This document concerns GDP-mannose pyrophosphatase from Gammaproteobacteria and a small helical protein designed to bind it.

Target sequence: MALADIRVELHDGARLRRGAADLSAGDAVKELPPSKLGPWPELESEHVADCRIFSVERSLARSPFDDRPYTFHRIVSVDWVQILPITADGEAVLVRQYRHGARRVTLEMPGGLMDTGEDPAAAALRECLEETGYRGRTAHPLGVVSPNPALFTNRLFTFYATGVERVQDVQNVGTEVTEVVLVPVADLEELLLAGEIDHALVASAMWRYLKRHGPR

Starting binder sequence: SLEDEFDELFNEIYKKSDEGMKEVLKALKNGELTEEEAQRQIEQIKDEMMDQLLELEAQMEAALAAQ

This is the structural model for those sequences.
Amino acid sequence: MALADIRVELHDGARLRRGAADLSAGDAVKELPPSKLGPWPELESEHVADCRIFSVERSLARSPFDDRPYTFHRIVSVDWVQILPITADGEAVLVRQYRHGARRVTLEMPGGLMDTGEDPAAAALRECLEETGYRGRTAHPLGVVSPNPALFTNRLFTFYATGVERVQDVQNVGTEVTEVVLVPVADLEELLLAGEIDHALVASAMWRYLKRHGPR
Amino acid sequence: SLEDEFDELFNEIYKKSDEGMKEVLKALKNGELTEEEAQRQIEQIKDEMMDQLLELEAQMEAALAAQ
């Protein structure tokens, strides 16, 4: 049996590539073989904590390997949004915030929680306006990711907007305080590589943007 | 302009998604859906919206490149 012939995820750092013609114009998405893993049967779940902007569930799930119950916890939140706002002059409109989890100031994209019934693009443009004072007209998609699928139940919807303009002062409320920082888009790759932008979800979105739209 | 035309198309997708989510919330309030059913439908609306947006983005990029 030739385990070395498995093409998906195993120890082959140099992936087998189809010829360049297979990936020509139209960028065909490579299809992976279906997973052999499945969901574990959940035997029960219960609400454990209510923490203002999220809650915690505990679930009991039966392992398919040894048929025993194991306890897992999930952080339950509404969906999130984030947006990379870009001015006509090619500057990213970023924010600094003190983050109580990391206990430090971070450099991030504007973003936040979705309101009930709010579509993700509207939420992203609203958060951008509230946190930076910049208005965008149209949110363009970058994608959807999980904040951390080992723990979080929600999704993060990610956008960019070009031609954003400052139309008001920042609307900081209660415990939310942001400091606006304008960063030329041409400098973002350097900041990412240097680790100055180290929020994983922000970095993921910025790398997607740069790969699709950034300088080459 | 071409960008203005695409902006209208993006906004139409957002409008349809917003209307769909409002209808689901109305059905939940009226007892026509359970909370689980409503959440599943809202998640489906968001998935469909993102698929349509990503497809439209690709069309826009191709159209702008052809100018």

None of the binders here has been made or tested; every structure and every effect on binding is a computer prediction.

### M50R

Looking at M50R, the predicted binding verdict is strongly unfavorable, so the starting design remains the running best. M50 sits on the binder's second helix, where it packs against the target's G143, V144, F157 and F159. With arginine there, the model settles on no trustworthy pose, so the new contacts can't be read. A likely reason is that a charged side chain suits this largely hydrophobic patch poorly.

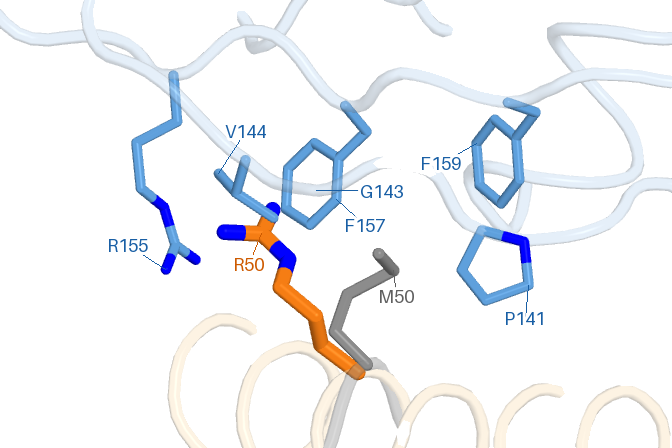
M50R modelled on the earlier design's pose, with the old side chain in gray, the new one in orange and target residues, including V144, F157 and F159, in blue. Each close-up shows one of several predicted models, with close polar atoms joined by dashes; the description keeps to bonds found in a majority of the models.

### L54D

The L54D mutant should bind the target less avidly than the running best, according to the prediction, and the edit is dropped. L54, also on helix 2, rests against the target's P141. No reliable pose comes back for the aspartate version. Aspartate is smaller than leucine and charged, so it probably makes a poor partner for a nonpolar proline.

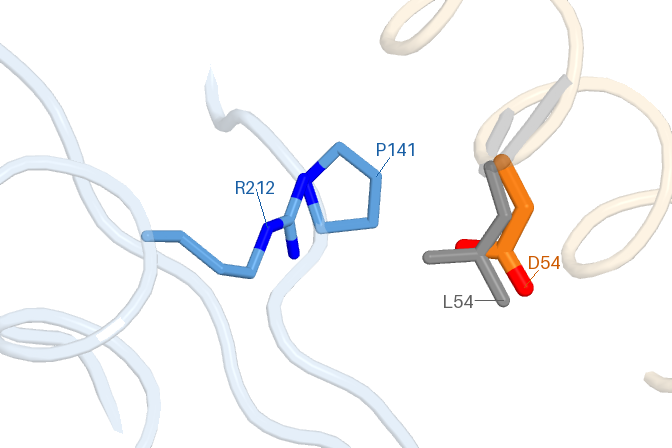
L54D modelled on the earlier design's pose, near the target's P141 and R212.

### K46M/L53K

The K46M/L53K variant's affinity for the target is predicted to decrease sharply, and neither edit is kept. In the running best, the binder's K46 forms a salt bridge with the target's D79 and packs on M114, P120 and F157, while L53 packs on P141. The candidate gives no dependable pose. Methionine can't replace lysine's charge opposite D79, which may contribute, but the two edits came together and the loss can't be divided between them.

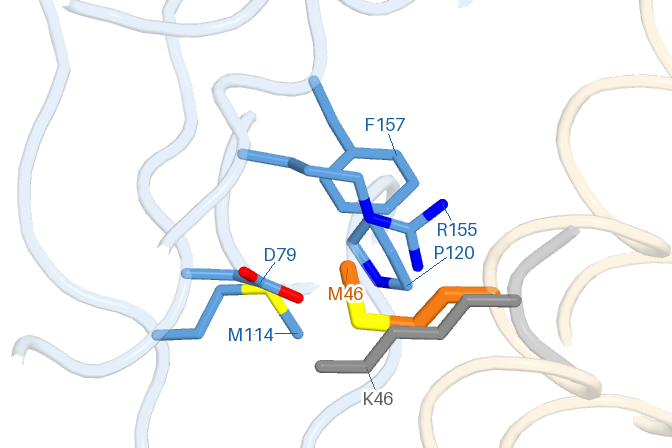
K46M modelled on the earlier design's pose, near the target's D79, M114, P120, R155 and F157.

### D7T

Looking at D7T, the predicted binding verdict is strongly unfavorable, and the running best stands. D7 lies on the binder's first helix, where it hydrogen-bonds to the target's T138 and packs against it. The threonine version has no pose worth interpreting. Threonine is still polar and able to hydrogen-bond, so the missing negative charge may be what matters here.

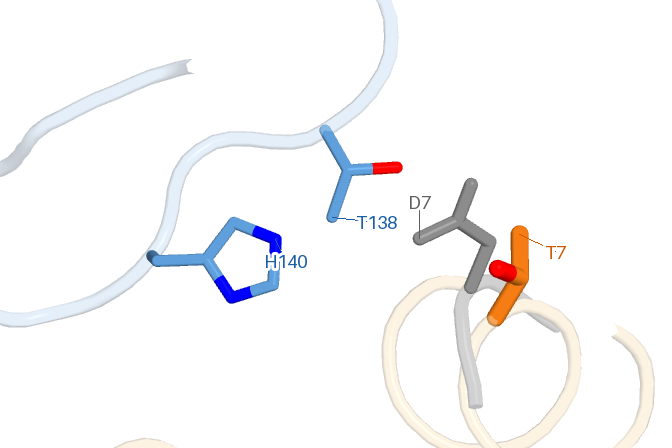
D7T modelled on the earlier design's pose, near the target's T138 and H140.

### E43Q

The E43Q mutant should bind the target less avidly than the running best, by the model's estimate, so glutamate stays. E43 is at the edge of the interface on helix 2, only lightly in contact with the target's R155. The candidate's pose is too uncertain to show what glutamine does instead. The edit removes a negative charge near an arginine, but so slight a contact doesn't really explain the drop.

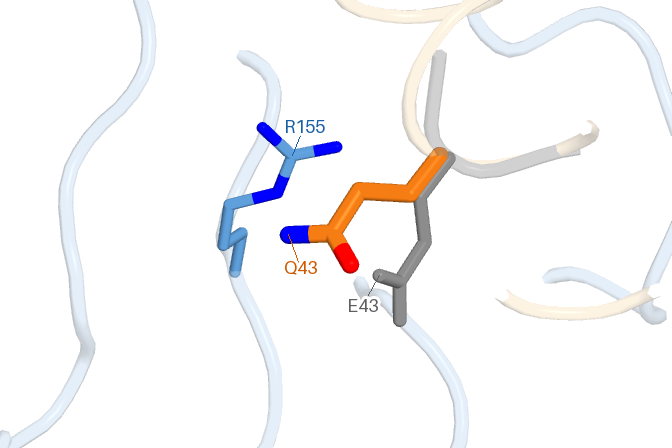
E43Q beside the target's R155.

### L54F

The L54F variant's affinity for the target is predicted to increase, and this candidate becomes the running best. Leucine at 54 packs only on the target's P141. Phenylalanine keeps that contact and extends to L142 and G143. The larger aromatic side chain probably covers more of this nonpolar strand, whereas the aspartate tried earlier at the same position brought charge instead.

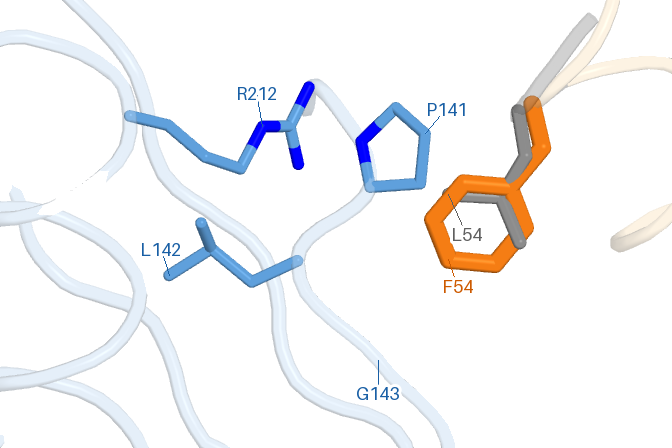
L54F against the target's P141, L142 and G143, with R212 nearby.

### L25M/K46P

Looking at L25M/K46P, the predicted binding verdict is strongly unfavorable, and both edits are discarded. On helix 1, M25 still packs on the target's T116 and adds G117. On helix 2, P46 keeps P120 and F157 but loses M114 and the salt bridge with D79. The whole pose shifts, and the binder's D7 and Y14 lose their hydrogen bonds to T138 and to the backbone of A139. Proline has no positive charge and tends to disrupt helices, so K46P is a plausible culprit, though the pair doesn't isolate it.

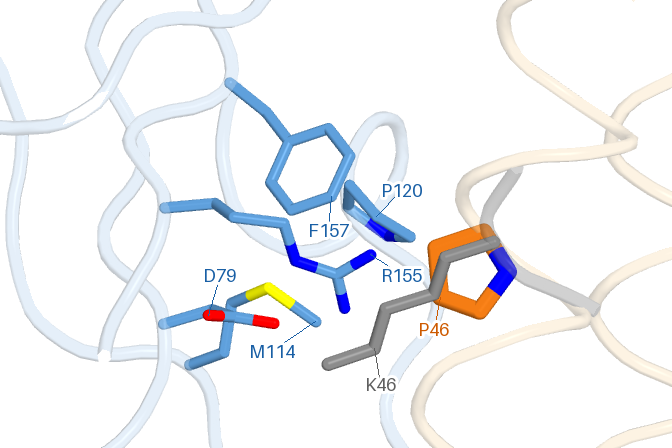
K46P near the target's D79, M114, P120, R155 and F157.

### M21Q

The M21Q mutant should bind the target far less avidly than the running best, on the model's reckoning, so methionine remains. M21 is on helix 1 and packs on the target's D119. The glutamine version yields no pose that can be trusted. Glutamine is similar in length but polar, which hints that the position favors a nonpolar side chain. Still, one contact with an aspartate doesn't account for so large a loss.

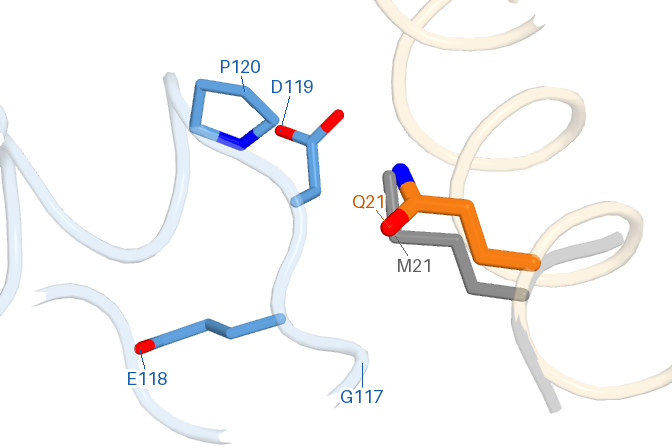
M21Q near the target's G117, E118, D119 and P120.

### D4E

The D4E variant's affinity for the target is predicted to be maintained, and with nothing gained, the running best keeps its aspartate. D4, near the start of helix 1, forms a salt bridge with the target's R137. Glutamate carries the same charge on a longer side chain, yet it makes no lasting contact, and the binder's L25 also loses its packing on T116. The even result suggests that the D4 salt bridge adds little to predicted binding.

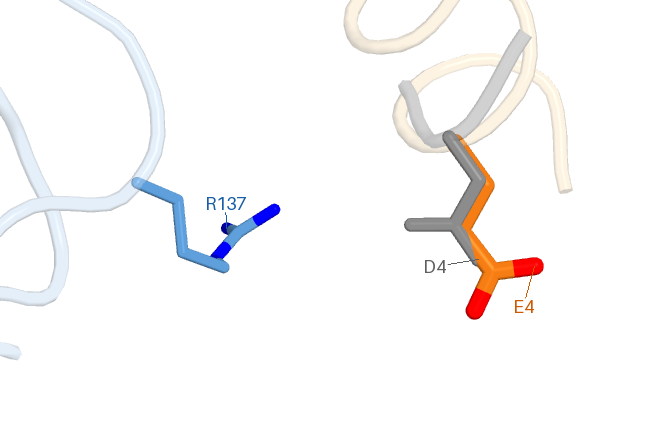
D4E near the target's R137.

### E57W

Looking at E57W, the predicted binding verdict is unfavorable, so the edit isn't carried forward. E57, on helix 2, hydrogen-bonds to the target's H140 and Y160 and packs on both, as well as on P141. Tryptophan keeps P141 and a hydrogen bond to Y160, and it picks up R212 and H213, but it loses H140. More surface contact doesn't make up the difference, perhaps because the acidic group is gone.

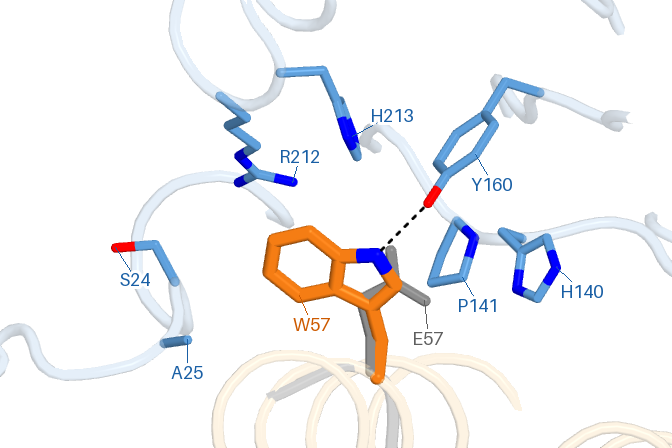
E57W with the old binder laid onto the new pose, near the target's S24, A25, H140, P141, Y160, R212 and H213.

### L53A

The L53A mutant should bind the target more avidly than the running best, the prediction says, and it takes over that role. L53 packs on the target's P141, and the much smaller alanine still does. Around it, the binder's F10 and M50 now pack on P141 too, and D7 packs on T138. D18 is also no longer close to the like-charged D119. A smaller side chain may leave its neighbors more room to settle against the proline.

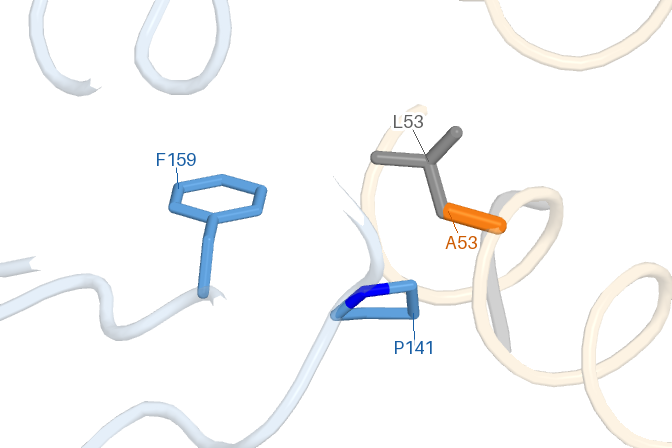
L53A near the target's P141 and F159.

### N11Q/D18G

The N11Q/D18G variant's affinity for the target is predicted to increase, and both edits enter the running best. Both positions are on helix 1. Q11 touches the target's R137 and T138 as lightly as N11 did. D18 lies by G117, E118 and D119; G18 keeps slight contact with G117 and D119. Elsewhere, M21 gains packing on E118, while D7 loses its packing on T138 and E57 its packing on Y160. Removing a negative charge beside two acidic residues may help, but the edits weren't separated.

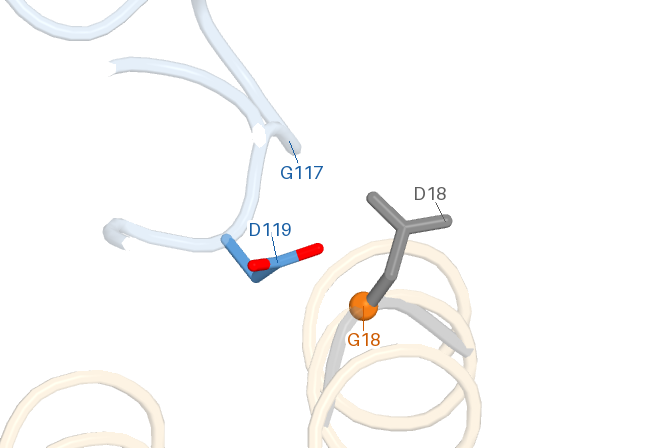
D18G with the old binder laid onto the new pose, near the target's G117 and D119.

### E43Q in the current background

Looking at E43Q, now made in the updated running best, the predicted binding verdict is neutral, and glutamate is retained. E43 again only grazes the target's R155, while Q43 forms a hydrogen bond to it. The same edit was predicted to weaken binding in the earlier background. A polar, uncharged side chain therefore seems tolerable here, but the contacts don't explain why the two backgrounds differ.

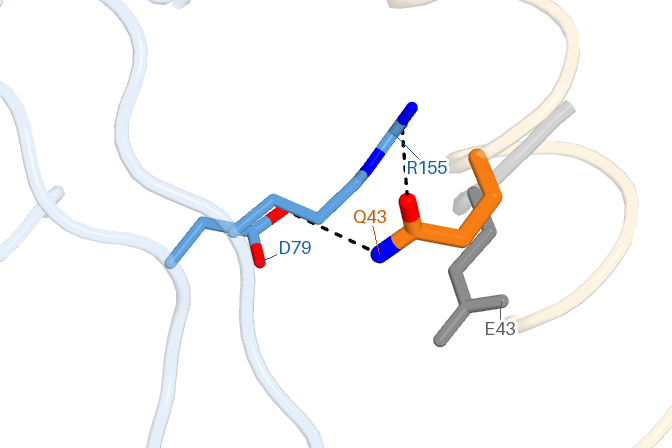
E43Q near the target's D79 and R155.

### D7E/F54D

The D7E/F54D mutant should bind the target less avidly than the running best, as modelled, and neither edit survives. D7 now has a salt bridge with the target's R137 and a hydrogen bond to T138. E7 keeps the salt bridge and packs on T138, but loses the hydrogen bond. F54 packs on P141 and L142; D54 just grazes P141. The pose shifts, and E57 regains packing on Y160. Loss of nonpolar surface at 54 fits the earlier L54D result, but D7E may also contribute.

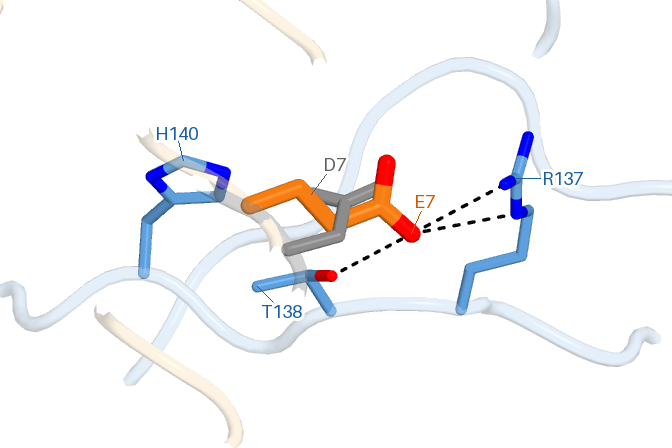
D7E near the target's R137, T138 and H140.

### Q11D/D51Y

The Q11D/D51Y variant's affinity for the target is predicted to be maintained, so the running best isn't replaced. On helix 1, D11 turns a light touch into a salt bridge with the target's R137. On helix 2, D51 has no steady target contact, whereas Y51 packs on R15 and L16. These contacts bring no net predicted gain, and because the edits are paired, one could be masking the other.

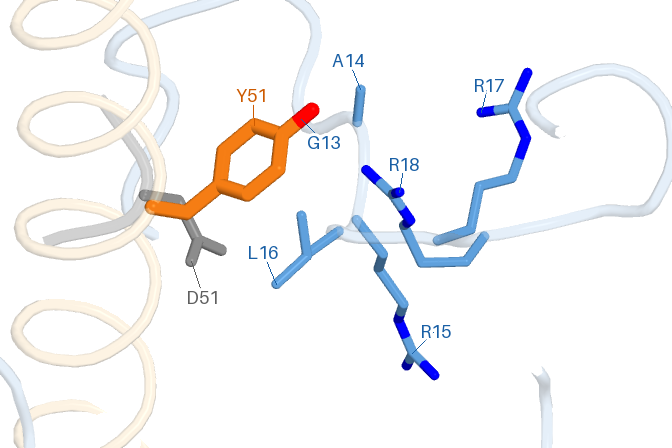
D51Y near the target's G13, A14, R15, L16, R17 and R18.

### M50A

Looking at M50A, the predicted binding verdict is unfavorable, and methionine stays. M50 packs on the target's P141, V144, F157 and F159; alanine only brushes V144. Some neighbors compensate: D7 packs on T138, M21 on G117 and M49 on F157. That doesn't appear to be enough. Alanine is nonpolar but small, so this position seems to need bulk as well as the lack of charge suggested by M50R.

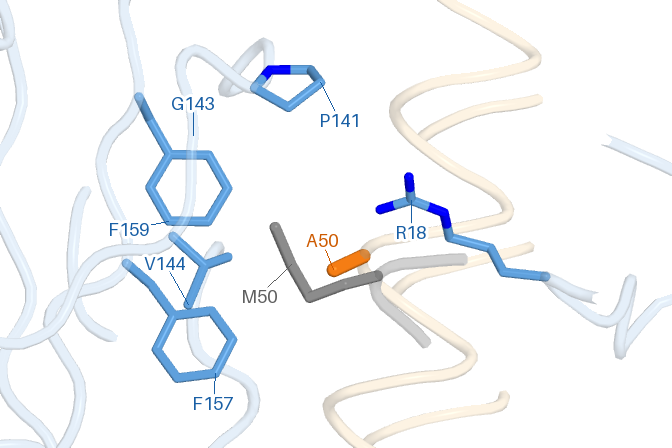
M50A near the target's R18, P141, G143, V144, F157 and F159.

### E5H

The E5H mutant should bind the target just as the running best does, if the model is right, and the edit isn't adopted. E5 is on helix 1 and has no steady contact with the target; neither does H5. Changing both charge and shape here has little predicted effect, as might be expected of a residue outside the interface.

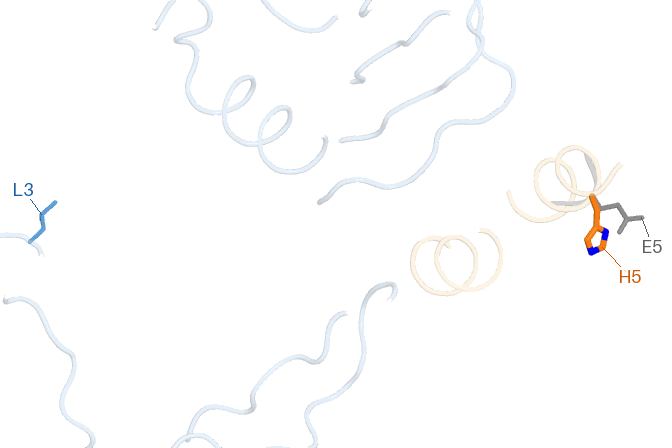
E5H near the target's L3.

### E57R

The E57R variant's affinity for the target is predicted to decrease, and glutamate keeps its place. In the running best, E57 hydrogen-bonds to the target's H140 and Y160 and packs on H140 and P141. R57 retains only the packing on P141, and the pose shifts. Reversing the charge removes the acidic group, a loss shared with E57W, which suggests that glutamate's chemistry matters here more than size.

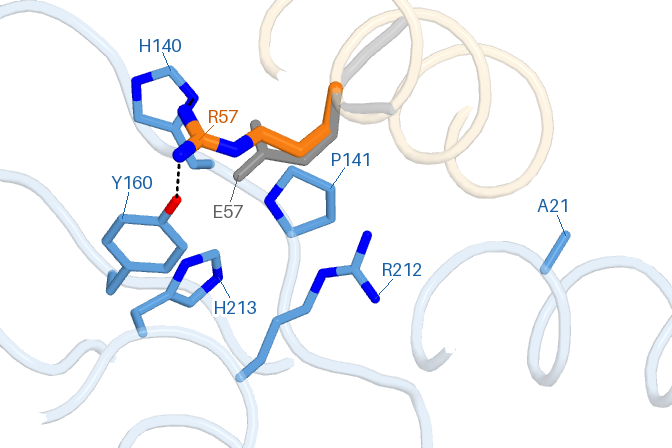
E57R near the target's A21, H140, P141, Y160, R212 and H213.

### The overall best

The best design overall is the N11Q/D18G candidate, which also carries L54F and L53A. It is predicted to bind far better than the starting design, with a confidently modelled interface.

Final binder sequence: SLEDEFDELFQEIYKKSGEGMKEVLKALKNGELTEEEAQRQIEQIKDEMMDQAFELEAQMEAALAAQ

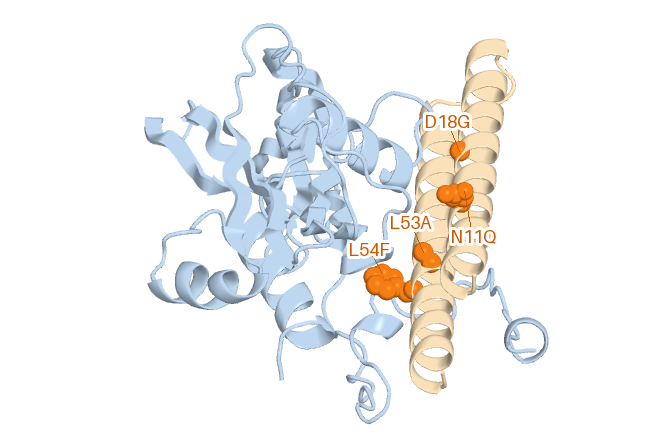
The whole final complex, with the target in pale blue, the binder in pale orange and the side chains that differ from the start as orange spheres.

### What this target wants from a binder

The predictions favor a nonpolar center on helix 2, facing the target's P141 to V144 strand and F157 and F159. Position 50 wants a bulky, uncharged side chain such as methionine: arginine and alanine both lose. Position 54 favors phenylalanine over leucine, and aspartate fares poorly, alone or in a pair. Position 53 is better small, as alanine.

Around that center, charge and polarity need matching. Glutamate at 57 suits H140 and Y160 better than tryptophan or arginine. Lysine at 46 pairs with D79, and both candidates that replaced it lost heavily, though each carried a second edit. Aspartate at 7 serves T138 and R137; threonine is much worse, while glutamate was tried only alongside F54D. Methionine at 21 is far preferred to glutamine, for reasons the contacts leave unclear.

Near E118 and D119, it seems wise to avoid extra negative charge, although D18G was tested only with N11Q. Positions 4 and 5 tolerated the single edits tried, and the paired change at 11 and 51 was neutral. At 43, the effect of glutamine depended on the background. A new contact at the rim is therefore no assurance of stronger predicted binding; keeping the nonpolar center filled and its charged neighbors matched looks like the better guide.